# Editing a nanobody against ribosome-binding factor A

The target was ribosome-binding factor A from Spirochaetota: MNSSLRRQRLNRLICIEISKLLQKDLKDPRFDGEFITITRAEIKDDQKNADVFFTVLDHKKKKKIAEAFNSASAFIMRRLADVIKIRYIPVLHFFYDHDLKEADRIVDIINKEAKG

The starting nanobody, numbered sequentially rather than by an antibody scheme, was: DVQLVESGGGLVQAGGSLRLSCAASGFTDDTFALYWGRQAPGKGREWVSGIQYIKGTTAYASSVKGRFTISRDNAKNTLYLQMNNLKPEDTALYYCVKSDRPLSPERVFTDDYSYWGQGTQVTVSS

Every structure and every verdict on binding here was computed, not measured.

## CDR1, CDR2 and CDR3 around target F35

The first variant combined F32L in CDR1 with P105M in CDR3, and it performed about as well in silico as the starting design, which remained the incumbent. Binder F32 had rested against target S19 and made a backbone hydrogen bond to target Q23, whereas leucine only grazed Q23. Methionine at 105 kept the proline's contact with target F35 and also reached target L57. A loss in one loop may have offset a gain in the other, or neither may have mattered much.

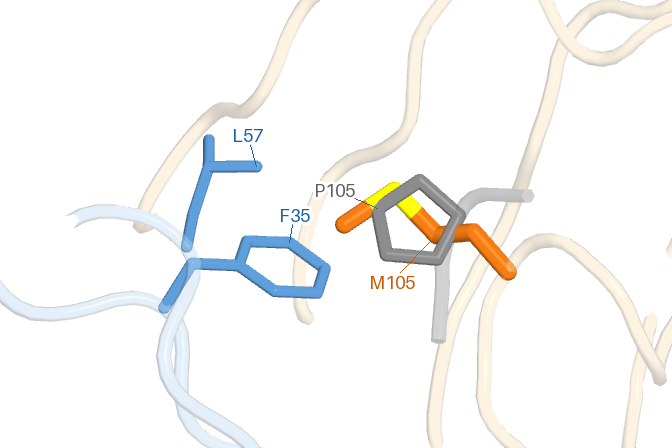
P105M is shown beside target F35 and L57, with the old side chain in gray, the new one in orange and target residues in blue. In every panel, a dashed line is a polar contact in that particular model; the description keeps to bonds found in a majority of the models.

Next came Q52H, K55D and A59F in CDR2 with S104Y in CDR3, a set that underperformed the incumbent. Binder Q52 and A59 had both leaned on target F35, with Q52 also hydrogen bonding to the backbone of target I36. Binder K55 had lain along target Q23 and bonded to the backbone of target F31, while S104 only brushed target T37 and L100. The variant could not be placed reliably. Crowding by the new rings or the charge reversal could have been responsible, but no single edit can be blamed.

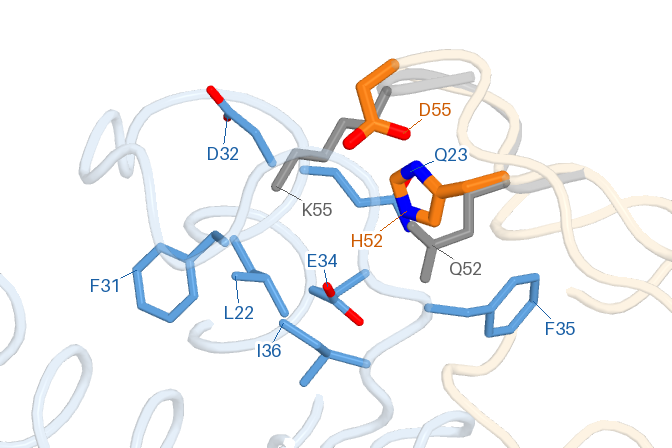
K55D and Q52H are laid onto the earlier design's pose, near target Q23, F31, F35 and I36.

G50D, alone in CDR2, also underperformed. The glycine had been just within reach of target F35, and with aspartate the prediction gave no dependable arrangement. A plausible reading is that there was little room, or little water, for a carboxylate so near an aromatic ring.

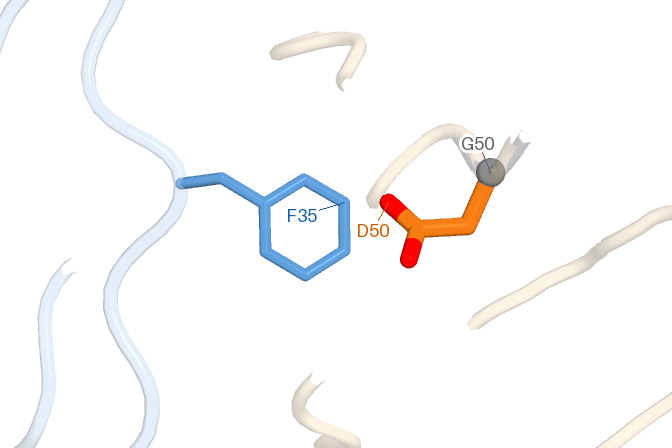
G50D is laid onto the earlier design's pose, next to target F35.

## CDR3 and the edge of the interface

The CDR3 edit R101P outperformed the incumbent in silico and was carried forward. Neither arginine nor proline held a steady contact with the target at this stage, but the nanobody settled differently, and binder S104 came to rest on target T55. Proline restricts the backbone, so the benefit may have come from shaping the loop, although removing a positive charge could also have contributed.

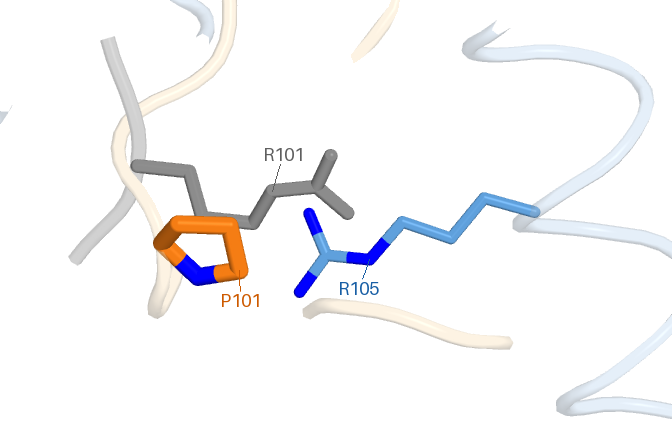
R101P is shown with target R105, the old binder laid onto the new pose.

With Y113S and S114T added at the end of CDR3, the design outperformed the incumbent and replaced it. Neither original residue had engaged the target consistently. Afterwards S113 skimmed target R12, and T114 still had no partner.

The nanobody moved again, bringing binder Q52 against target Q23, while binder Y35, W47 and S104 lost their packing with target F35, L57 and T55, respectively. These contacts do not explain the gain, and the two edits were not separated.

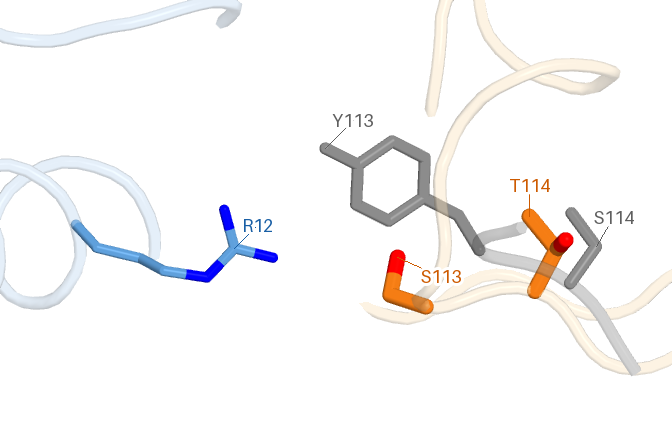
Y113S and S114T appear with target R12, the old binder laid onto the new pose.

E106I in CDR3 came out level with the incumbent and was not kept. The glutamate had made only glancing contact with target K101, while isoleucine sat against target A103 and V107. Those nonpolar partners suit isoleucine, yet the added packing brought no predicted benefit.

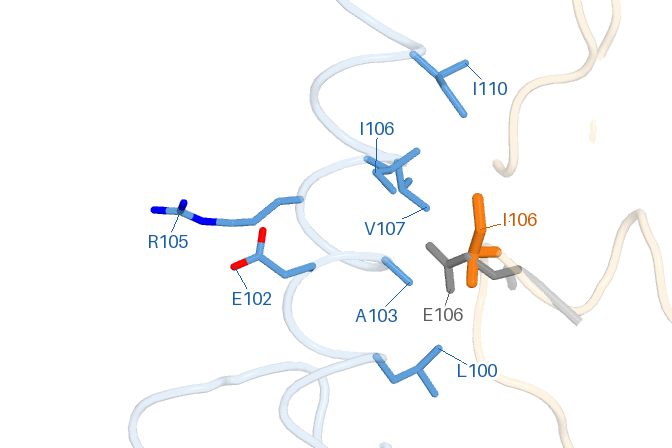
E106I is shown among target residues including L100, A103 and V107.

D111N, which removed a negative charge from CDR3, likewise matched the incumbent without displacing it. Neither side chain had a lasting target contact, but the binding orientation changed. Binder Y35 and W47 returned to target F35 and L57, and binder F32 regained its backbone hydrogen bond to target Q23. Meanwhile binder T31 left target K20, Q23 and K24, so the variant seems to have traded one set of contacts for a comparable one.

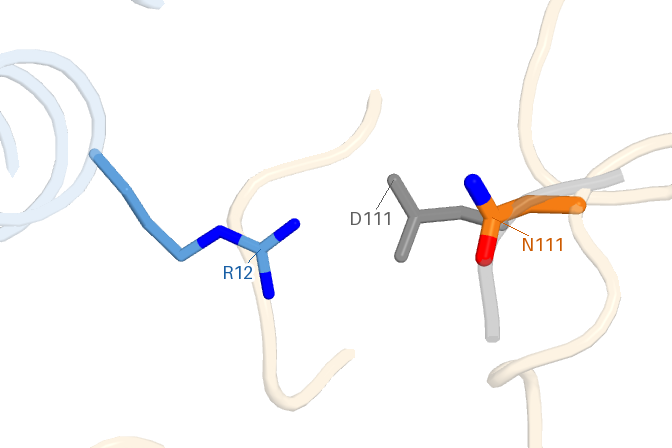
D111N is shown with target R12.

## CDR2 and CDR3 along the target's strands

Pairing Q52R in CDR2 with S113F in CDR3 gave a variant that underperformed by a wide margin. Binder Q52 had contacted target Q23 and F35 and hydrogen bonded to the backbone of target I36, while S113 had only a faint contact with target R12. No trustworthy placement emerged for the variant. Its more central location made position 52 the likelier cause, though this pair alone could not establish that.

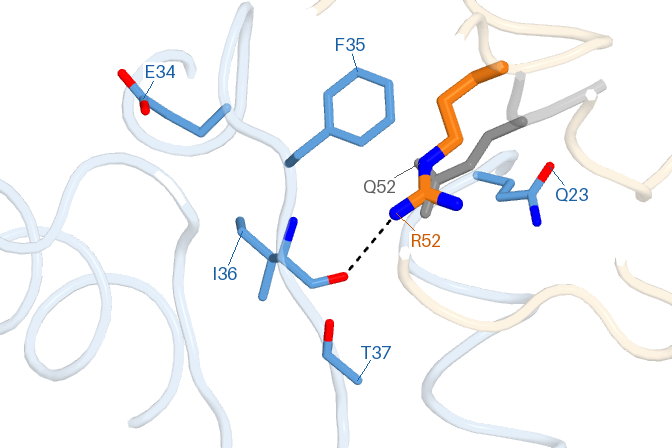
Q52R is shown with target Q23, E34, F35, I36 and T37.

A variant confined to CDR3, carrying S104T, E106Q, R107Q and S113F, underperformed as well. In the incumbent's pose, binder R107 had formed a salt bridge with target D97 and a hydrogen bond to the backbone of target T39, despite lying near the positive target R40. Glutamine exchanged these for contact with target L100. Binder T104 lay against target T55 and L100, Q106 met target D104, and F113 found no regular partner.

Elsewhere, binder Y35 regained target F35, and binder T31 lost target Q23 and K24. The new packing did not amount to a better design, and the cost cannot be assigned to one edit.

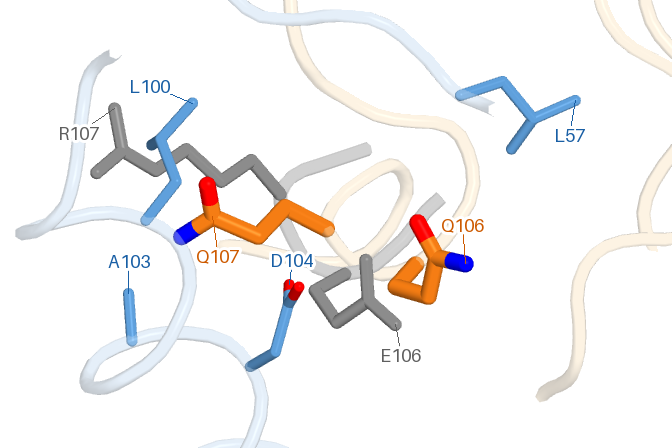
R107Q and E106Q are shown near target L57, L100, A103 and D104, the old binder laid onto the new pose.

The single CDR2 edit T57N underperformed the incumbent in silico. Threonine had covered target G33, E34 and F35. Asparagine stayed on G33 and E34 and hydrogen bonded to their backbones, but let go of F35. Binder K55 also gained a bond to the backbone of target L22, and binder P101 reached target I16.

Contact with the aromatic ring was probably worth more than these additions. Polar groups must give up water to bond with each other, so extra hydrogen bonds often yield little net gain.

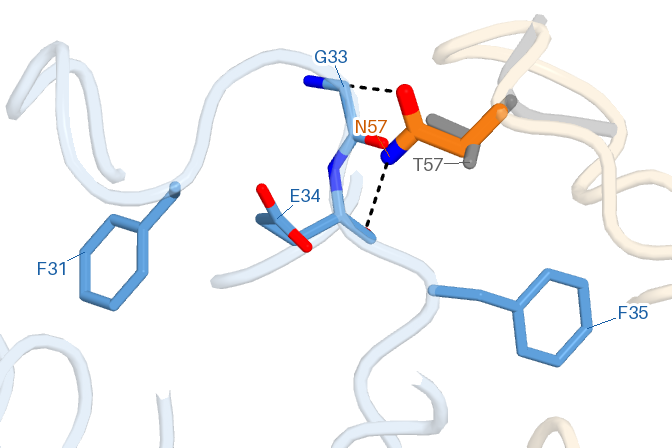
T57N is shown against target F31, G33, E34 and F35.

## The charged contacts in CDR1 and CDR3

D30Q in CDR1 together with I51L in CDR2 performed on a par with the incumbent, which stayed. Binder D30 had formed a salt bridge with target K24, and glutamine put nothing steady in its place. Position 51 remained at the fringe of target F35 with either side chain. The salt bridge therefore looked dispensable, as solvent-exposed ion pairs often are.

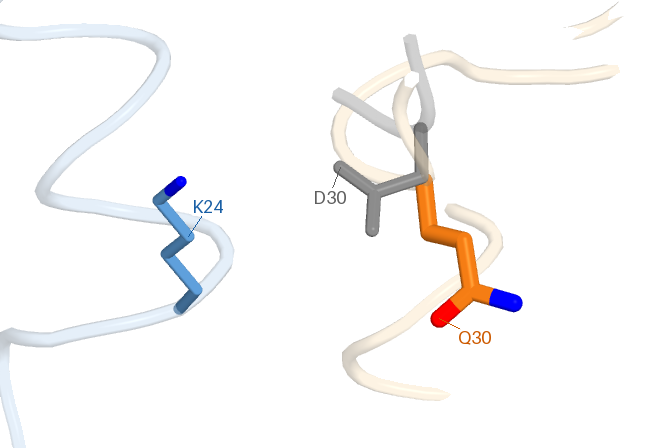
D30Q is shown with target K24.

Combining I51Y in CDR2 with R107T in CDR3 made no appreciable difference either, and neither edit was retained. Even tyrosine at 51 hardly reached target F35. Threonine at 107 gave up the arginine's bonds to target D97 and T39, escaped the like charge of target R40, and lightly brushed target L100. Binder P101 and E106 picked up target I16 and D104, respectively. Arginine was apparently not essential here, which cautions against blaming the earlier four-edit CDR3 result on its loss alone.

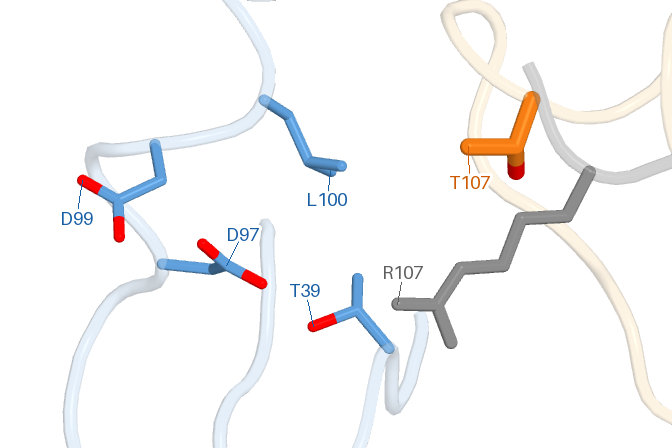
R107T is shown near target T39, D97, D99 and L100.

## The patches at target F35 and L100

Tried by itself, Q52R greatly underperformed the incumbent. Where glutamine had fitted against target Q23, F35 and the backbone of I36, arginine again left the complex without a credible arrangement. This edit was thus enough to cause a large drop without S113F. The likely reason is that a long, charged side chain could not be accommodated beside the F35 ring.

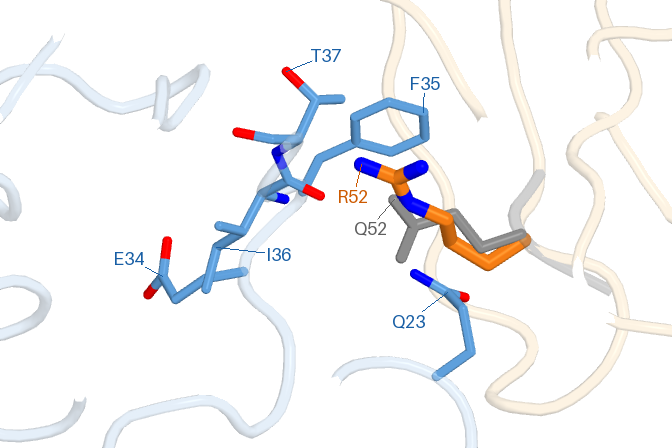
Q52R is laid onto the earlier design's pose, among target residues including Q23, F35 and I36.

Another variant joined Q52M and T57I in CDR2 to E106S and R107K in CDR3. It outperformed the incumbent, and all four edits were carried forward. Methionine kept contact with target F35 while giving up target Q23 and the hydrogen bond to target I36. Isoleucine covered target G33, E34 and F35 as threonine had, with the same branching near the backbone but no hydroxyl.

In CDR3, S106 only skimmed target L100 and D104, and K107 lay against L100 instead of making the arginine's polar contacts. The nanobody repositioned, and binder K55 gained a hydrogen bond to the backbone of target L22. A more nonpolar cover for F35 is an attractive explanation, but this variant alone could not apportion the credit.

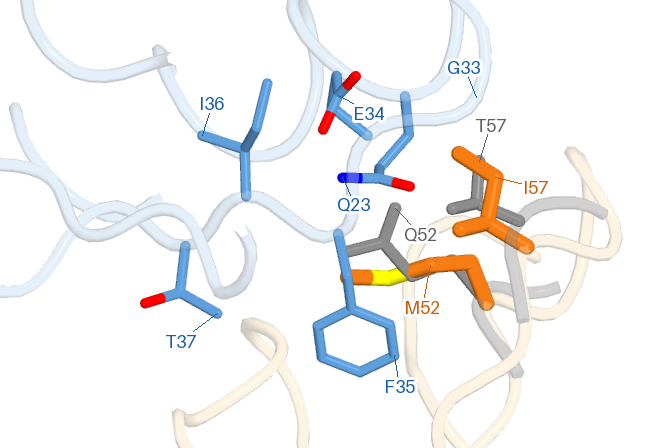
T57I and Q52M are shown with target residues including G33, E34, F35 and I36.

The reversion S106E tied with the new incumbent, so serine stayed. Glutamate rested on target L100, which serine had scarcely reached, and the binder's placement changed. The serine was evidently not needed for the preceding gain, in keeping with the earlier tolerance of isoleucine at this position.

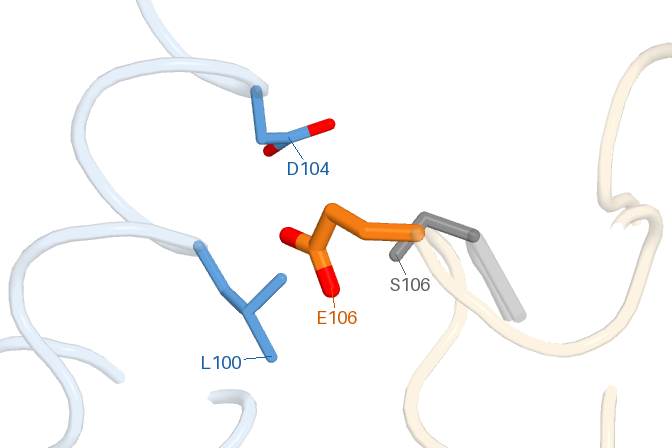
S106E is shown beside target L100 and D104.

Reverting the CDR2 pair with M52Q and I57T produced a variant that underperformed in silico. Glutamine kept target F35 and recovered its hydrogen bond to the backbone of target I36, while threonine contacted target E34 and F35 but not G33. Binder K55 lost its bond to target L22, and binder P101 gained target S19.

Because the CDR3 sequence was unchanged, this showed that M52 and I57 helped as a pair, without revealing the share of each. Once again, nonpolar contact around F35 seemed to count for more than a hydrogen bond.

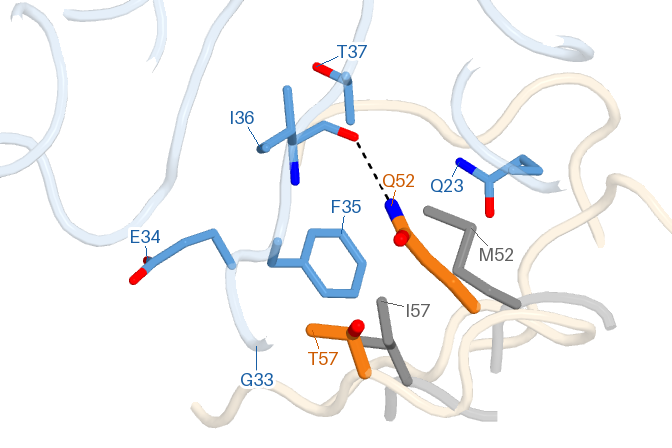
I57T and M52Q are shown with target residues including G33, E34, F35 and I36.

## The interface as a whole

The best design overall carried Q52M, T57I, R101P, E106S, R107K, Y113S and S114T: DVQLVESGGGLVQAGGSLRLSCAASGFTDDTFALYWGRQAPGKGREWVSGIMYIKGITAYASSVKGRFTISRDNAKNTLYLQMNNLKPEDTALYYCVKSDPPLSPSKVFTDDSTYWGQGTQVTVSS

It far outperformed the starting nanobody in silico, although its predicted interface was only moderately confident.

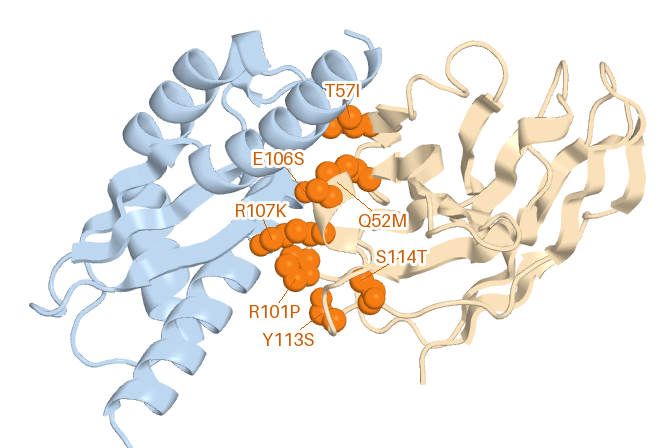
The whole final complex is shown with the target in pale blue, the binder in pale orange and the side chains that differ from the start as orange spheres.

Against this target, the predictions favor a nonpolar CDR2 surface around target F35: methionine at binder position 52 and isoleucine at 57, which also covers target G33 and E34, with a small A59 alongside. Binder T31, I54 and K55 extend the interface over target K20, Q23 and K24, and K55 bonds to the backbone of target L22, though none of these binder positions was edited alone.

In CDR3, the predictions favor proline at 101, which ended up against target I16, and the S113 and T114 pair, whose benefit the contacts left unexplained. Binder P105 and K107 meet target L57 and L100, but positions 105 to 107 tolerated other side chains, and the salt bridge from binder D30 to target K24 appeared optional.

The edits to avoid are those that bring charge close to target F35, namely arginine at binder 52 or aspartate at 50, and those that trade contact with its ring for hydrogen bonds, as asparagine at 57 did.